The site on this DUF393 domain-containing protein from Actinomycetes posed a mixed chemical problem: a binder had to cover scattered leucine, isoleucine and valine side chains while accommodating the polar groups between them and the acidic residues on either flank.

Target sequence: MSNLIPFNGKTVVLVDGECNFCRRAVAWLRPRISAEIYFYAYQTADLVTHGISIEECEKSVQLIKGSYRSSGARAIADLLTLAGGAYRGVALTVRTLGKVSDFGYDWIARNRGSELVTKISQFLPEDPDPLD

Starting minibinder, 88 residues: GLLLLLHALKNMNFTKETFEDFVNLSPEEQIEVYEEHKEPIKQYSGAYQIYRAFKKYGTEEQIEAAREWYRYYRDYYREYERYRRRNQ

All structures and effects on binding described here came from computation, not experiment.

At the start, binder helix 4 lay against the target's N-terminal loop, Glu18 and the region around Gln43. Helix 5 met target Ile54, Glu55 and Glu58, while helix 1 and the loop after it reached the target's N-terminus. This served as the first working design, the one on which changes were made and against which they were judged.

The first candidate changed binder Tyr51 to Lys and Arg85 to Met. Tyr51, in helix 4, had rested against target Glu18, and Arg85, in helix 5, had formed a salt bridge with target Glu55. The candidate was predicted to bind more weakly and was set aside. It could not be placed reliably on the target, and losing either the ring or the charge pair may have been responsible.

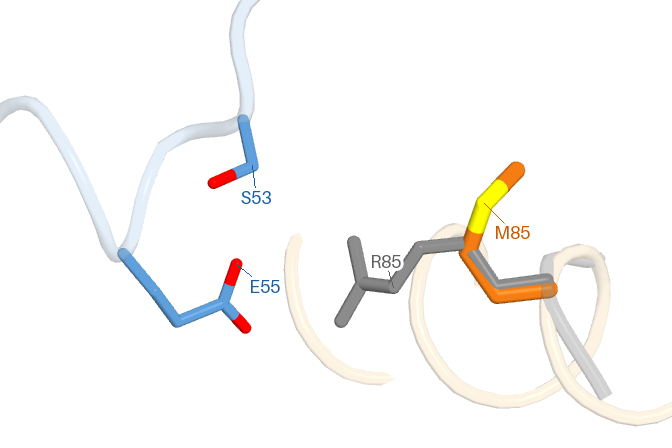
Arg85 to Met, overlaid on the earlier pose, with the old side chain gray, the new one orange and target Ser53 and Glu55 blue. The close-ups each come from a single predicted structure, whose polar contacts are dashed; a bond that most other predictions lack is treated as absent in the text.

Next came Lys10 to His in helix 1 and Ile41 to Val in helix 4. The lysine had touched target Met1, and the isoleucine had sat among target Leu4, Leu47 and Val48. Weaker binding was predicted, and neither change was kept. No dependable pose emerged. Valine, one carbon smaller, may have filled the hydrophobic cluster less well, although the two effects were not separated.

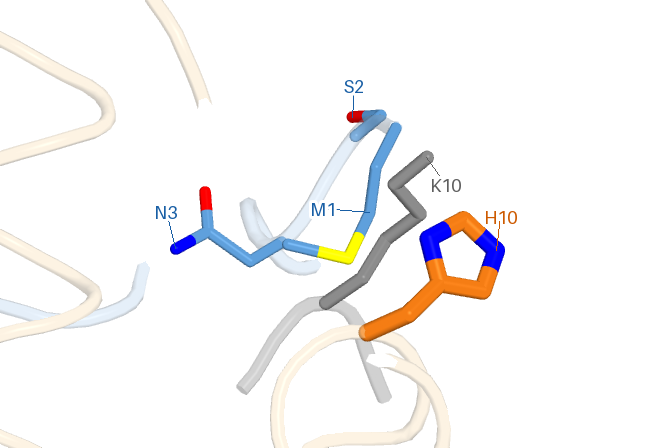
Lys10 to His beside target Met1, Ser2 and Asn3.

Gly46 to Ala altered a helix 4 residue that had only grazed target Asn3. This change was predicted to stabilize the complex and entered the working design. Alanine made no more contact than glycine had, but binder Tyr48 spread onto target Gly17 and Ala41. Against that, binder Tyr48 and Ser45 lost hydrogen bonds to target Glu18 and the Gln43 backbone, respectively, and binder Arg52 approached the like-charged target Arg23. Since alanine favors a helix much more than glycine does, a steadier helix 4 was a plausible cause.

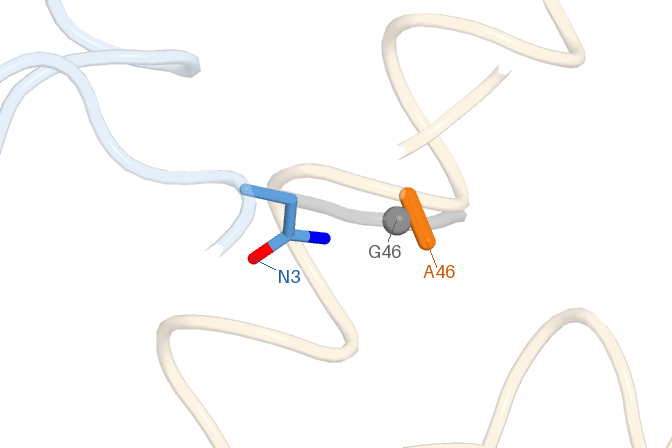
Gly46 to Ala beside target Asn3.

Two helix 4 changes followed, Lys42 to Ala and Tyr48 to Gln. Lys42 had lain against target Ser2 and Leu4, with a backbone hydrogen bond to Asn3, while Tyr48 had covered target Gly17, Glu18, Ala41, Gln43 and Thr44. The pair was predicted to destabilize the complex greatly and was dropped. The binder sat differently, with Ala42 disengaged and Gln48 hydrogen bonding to the backbone of target Tyr42, Gln43 and Ala45. Those new bonds apparently could not make up for the original packing.

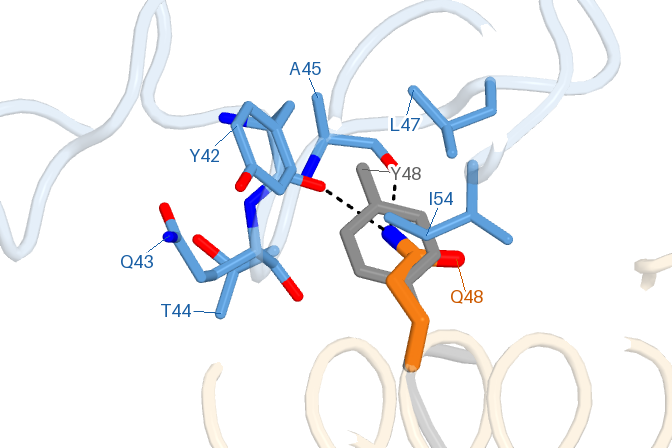
Tyr48 to Gln near target Tyr42, Gln43 and Ala45, with the old binder overlaid on the new pose.

Another candidate combined Asn11 to Met with Lys42 to Tyr. Asn11, in helix 1, had made no lasting contact, whereas Lys42 had met target Ser2, Asn3 and Leu4. Predicted binding was about the same, so the working design stood. Met11 stayed off the target, and the tyrosine reproduced the lysine's contacts, which may explain the tolerance, even though binder Ile41 slipped away from target Leu47 and Val48.

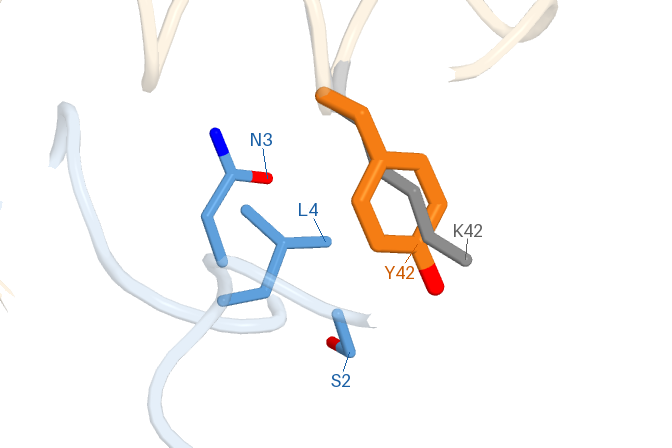
Lys42 to Tyr against target Ser2, Asn3 and Leu4.

Tyr44 to Leu was paired with Arg74 to His. Tyr44, in helix 4, had leaned on target Gln43 and Ile54, and Arg74, in helix 5, had just reached target Glu58. This candidate was predicted to bind far more weakly and was discarded. Its placement was too uncertain to show new contacts. Removing the ring, removing the charge near an acidic patch, or both could have mattered.

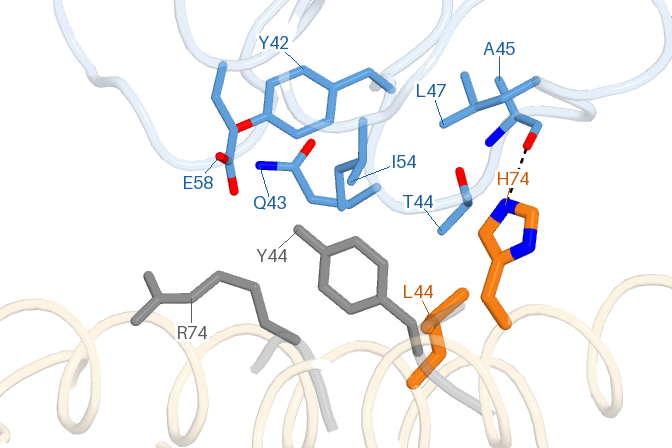
Tyr44 to Leu and Arg74 to His near target Gln43, Ile54 and Glu58.

Tyr44 to Asn then came with Arg85 to Lys, replacing the same ring on target Gln43 and Ile54 and a salt-bridge partner of target Glu55. The prediction was a much less stable complex, with no trustworthy pose, and the pair was not retained. Lysine preserved the charge while asparagine gave up a broad nonpolar surface, making position 44 the likelier, though unproven, cause.

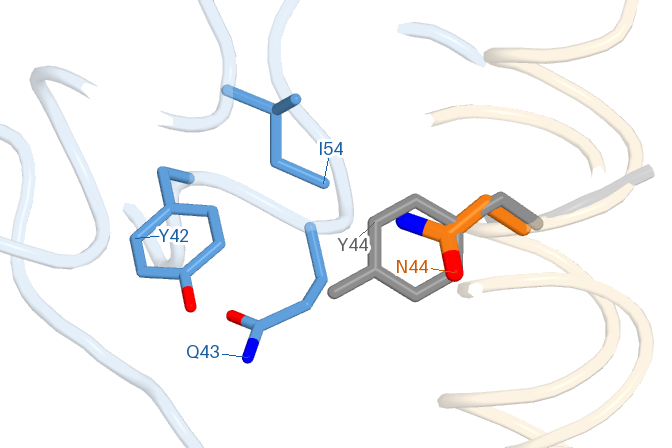
Tyr44 to Asn, overlaid on the earlier pose, near target Tyr42, Gln43 and Ile54.

Tyr44 to Phe was tried with Arg84 to Tyr. Tyr44 had contacted target Gln43 and Ile54, while Arg84, in helix 5, had no regular partner on the target. The candidate was predicted to bind more tightly, and both changes joined Ala46 in the working design. Phe44 kept the old contacts and added target Tyr42, whereas Tyr84 stayed clear. Binder Ser45 regained its bond to the target Gln43 backbone, binder Tyr70 met that same glutamine, and binder Arg78 reached target Glu55. A ring without a hydroxyl may have settled better here, but a contribution from Tyr84 could not be excluded.

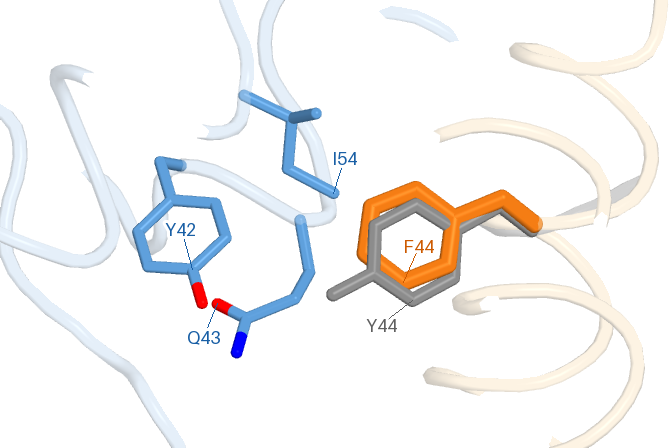
Tyr44 to Phe among target Tyr42, Gln43 and Ile54.

Tyr48 to His exchanged the ring that had spanned target Gly17, Glu18, Ala41, Gln43 and Thr44. Much weaker binding was predicted, so tyrosine stayed. Histidine hydrogen bonded to target Glu18 but covered only that residue and Gln43. Binder Ser45 also lost its bond to target Gln43, and binder Tyr70 left target Glu18. The smaller, more polar ring probably could not bridge the whole patch.

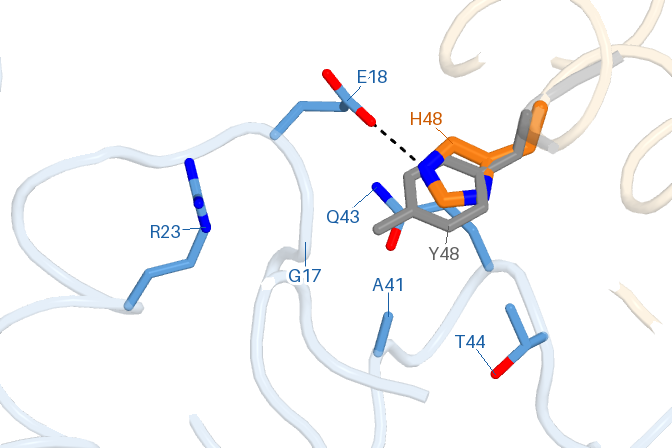
Tyr48 to His among target Gly17, Glu18, Ala41, Gln43 and Thr44.

In helix 5, Glu81 to Arg replaced a residue that had touched target Ser53 and hydrogen bonded to the backbone of Ile54. The change was predicted to destabilize the complex severely and was rejected. No reliable arrangement was found. A carboxylate can accept a hydrogen bond from a backbone NH and an arginine side chain cannot, which may have outweighed any attraction to nearby target Glu55.

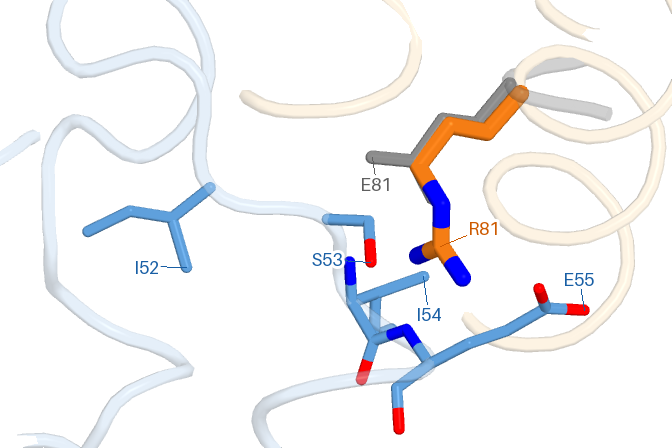
Glu81 to Arg, overlaid on the earlier pose, near target Ser53, Ile54 and Glu55.

Leu9 to Val shortened a helix 1 side chain that had brushed target Asn3. Predicted binding hardly moved, and leucine remained. Valine made the same glancing contact, while binder Met12 lost touch with that asparagine. Position 9 seemed peripheral to the interface.

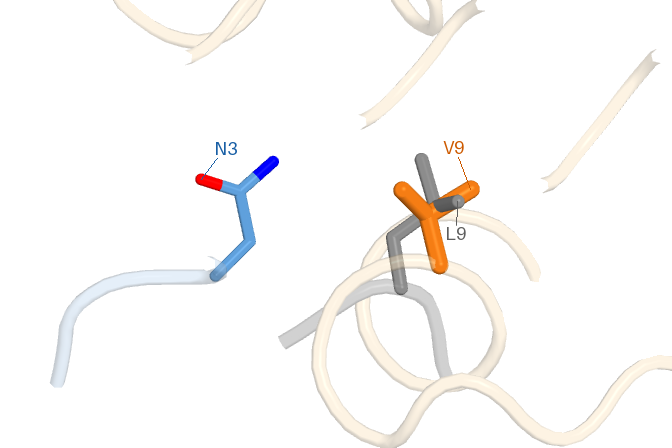
Leu9 to Val beside target Asn3.

One position along, Lys10 to Phe put a ring where lysine had met target Met1. The complex was predicted to be about as stable as before, and the change was not adopted. Phenylalanine extended over target Met1, Ser2 and Asn3, and binder Lys42 also settled against Asn3, but binder Ser45 lost its bond to that residue's backbone. The gains and the loss may have cancelled, or this end of the target may have contributed little.

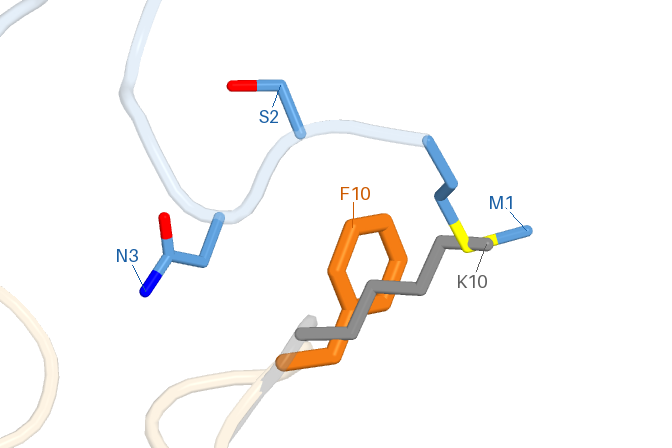
Lys10 to Phe against target Met1, Ser2 and Asn3.

Met12 to Gly removed a loop side chain that had lain across target Asn3, Leu4, Ile5 and Thr44. The candidate was predicted to bind about equally well, leaving the working design as it was. Glycine held no lasting contact, and binder Ser45 lost its bond to the target Asn3 backbone. The contacts did not explain why these losses cost so little.

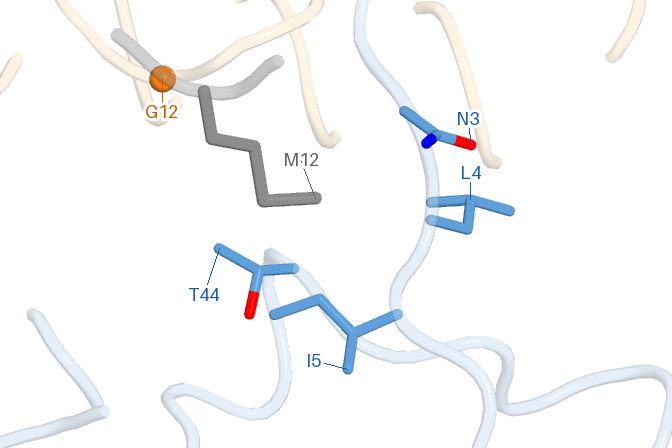
Met12 to Gly near target Asn3, Leu4, Ile5 and Thr44.

Ala46 to Leu enlarged the helix 4 residue at the edge of target Asn3. No appreciable change in binding was predicted, and alanine was kept. Leucine likewise only skimmed the asparagine. Binder His37 gained contact with target Met1, while binder Met12, Phe44 and Ser45 lost interactions with target Ile5, Tyr42 and Asn3, respectively. Leucine also favors helices, consistent with this position supporting the fold more than the interface.

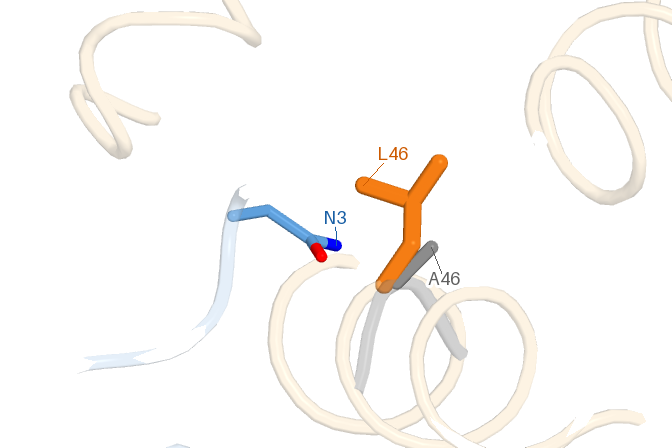
Ala46 to Leu beside target Asn3.

Phe44 to Leu and Gln49 to Gly were made together in helix 4. The ring had contacted target Tyr42, Gln43 and Ile54, and the glutamine had lightly touched target Asn3. A large destabilization of the complex was predicted, and both changes were dropped. Leu44 scarcely reached target Ile54, and Gly49 made no persistent contact. Binder Met12 withdrew from target Asn3 and Ile5, and binder Ser45 lost its bond to target Gln43. Lost aromatic packing fitted the earlier results at position 44, though glycine may also have loosened the helix.

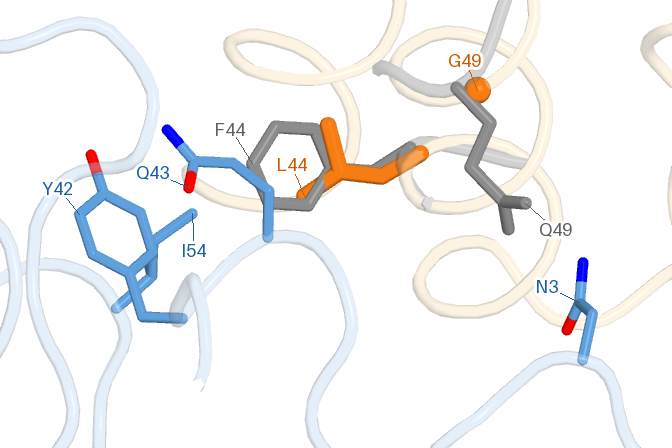
Phe44 to Leu and Gln49 to Gly near target Asn3, Tyr42, Gln43 and Ile54.

Arg52 to Asp was combined with Glu81 to Gln. Arg52, in helix 4, had stood close to target Arg23, and Glu81 had engaged target Ser53 and the Ile54 backbone. The candidate was predicted to bind far more weakly and went no further. Its pose was unresolved. Aspartate might have traded repulsion from target Arg23 for repulsion from Glu18, and neutral glutamine might have held the backbone less firmly.

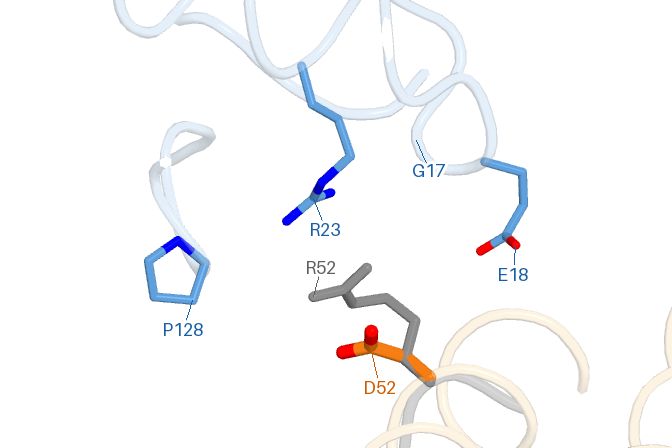
Arg52 to Asp, overlaid on the earlier pose, near target Gly17, Glu18 and Arg23.

Arg74 to Trp changed a helix 5 residue in marginal contact with target Ile54 and Glu58. Predicted binding weakened sharply, so arginine stayed. The variant had no well-defined placement, and the faint original contacts did not account for so large an effect. Crowding by the bulky ring or loss of longer-range charge attraction were possible reasons.

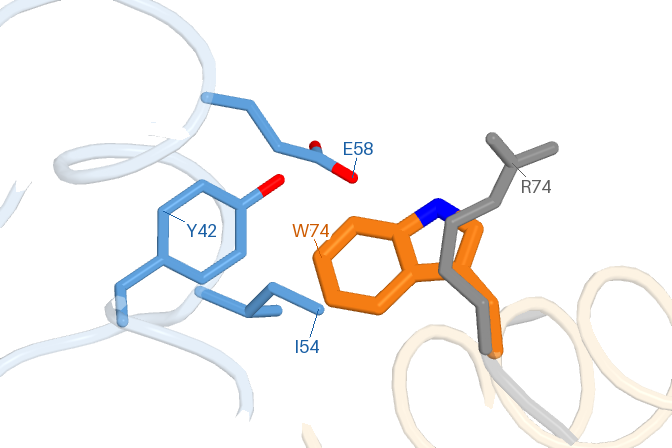
Arg74 to Trp, overlaid on the earlier pose, near target Tyr42, Ile54 and Glu58.

Tyr48 to Met was accompanied by Arg74 to Lys. The tyrosine had bridged the target's Glu18 and Gln43 regions, and the arginine had skirted target Ile54 and Glu58. Together they were predicted to destabilize the complex greatly, and neither was kept. New contacts could not be assigned with confidence. With the charge at position 74 conserved, the missing ring was the likelier cause, though arginine's shape could also have mattered.

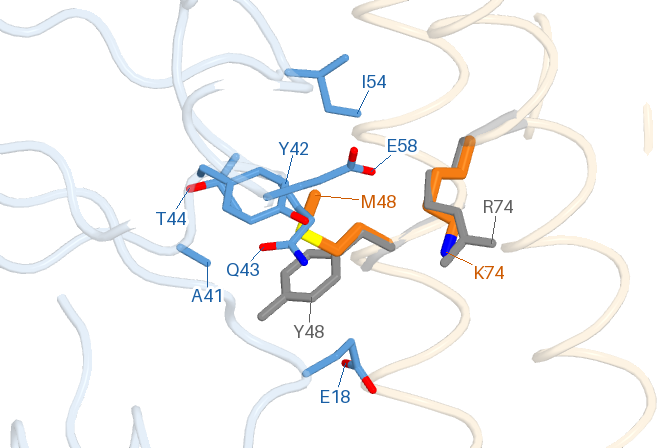
Tyr48 to Met and Arg74 to Lys, overlaid on the earlier pose, near target Glu18, Gln43, Ile54 and Glu58.

Lys42 to Gln neutralized a helix 4 residue that had rested on target Leu4 and made a backbone hydrogen bond to Asn3. This candidate was predicted to bind more tightly and became the working design. Glutamine kept both interactions, and binder His37 came against target Asn3. Binder Ser45 lost its bond to target Gln43, and binder Arg78 and Arg82 lost packing against target Glu55. These shifts offered no clear explanation, nor did charge removal alone, since the candidate with tyrosine here had shown no gain.

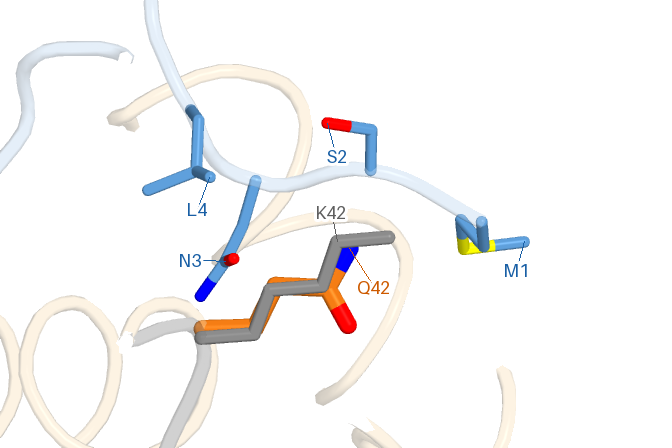
Lys42 to Gln beside target Met1, Ser2, Asn3 and Leu4.

That candidate was the best overall and was predicted to bind far more tightly than the start. It carried Lys42 to Gln, Tyr44 to Phe, Gly46 to Ala and Arg84 to Tyr.

Final sequence: GLLLLLHALKNMNFTKETFEDFVNLSPEEQIEVYEEHKEPIQQFSAAYQIYRAFKKYGTEEQIEAAREWYRYYRDYYREYERYYRRNQ

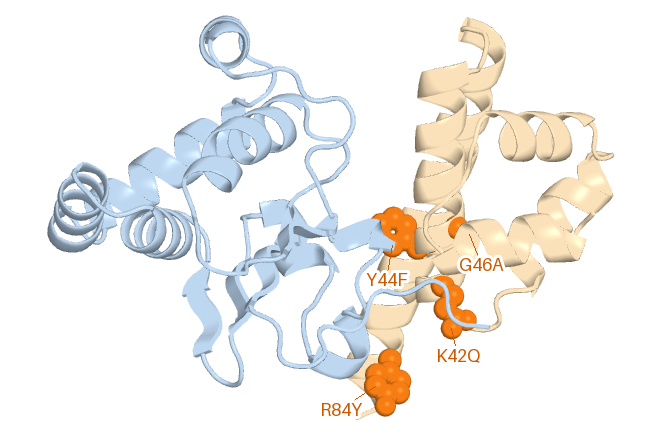
The whole final complex, with the target pale blue, the binder pale orange and side chains that differ from the start as orange spheres.

For this target, the predictions favored two aromatic side chains on binder helix 4: phenylalanine at position 44 against target Tyr42, Gln43 and Ile54, and tyrosine at position 48 between the target's Glu18 loop and Gln43 region. Every candidate with a smaller or nonaromatic residue at either position fared far worse, even when it formed new hydrogen bonds, although only Tyr48 to His was tested alone. Around these rings, the best model had a helix-forming residue instead of glycine at 46, glutamine at 42, and Ile41 against target Leu4, Leu47 and Val48.

On the flanks, the favored design paired binder Arg52 and Lys55 with target Glu18, binder Arg78 with target Glu58, and binder Arg82 with target Glu55, though none of these salt bridges was tested in isolation. Positive charge did not suit every position, since the predictions preferred glutamate at 81, where it met the backbone of target Ile54. They argued against reversing that charge, placing tryptophan at 74, or giving up either central ring. Single changes at binder positions 9, 10 and 12 left predicted binding about the same, whether they added contact with the target's N-terminus or removed it.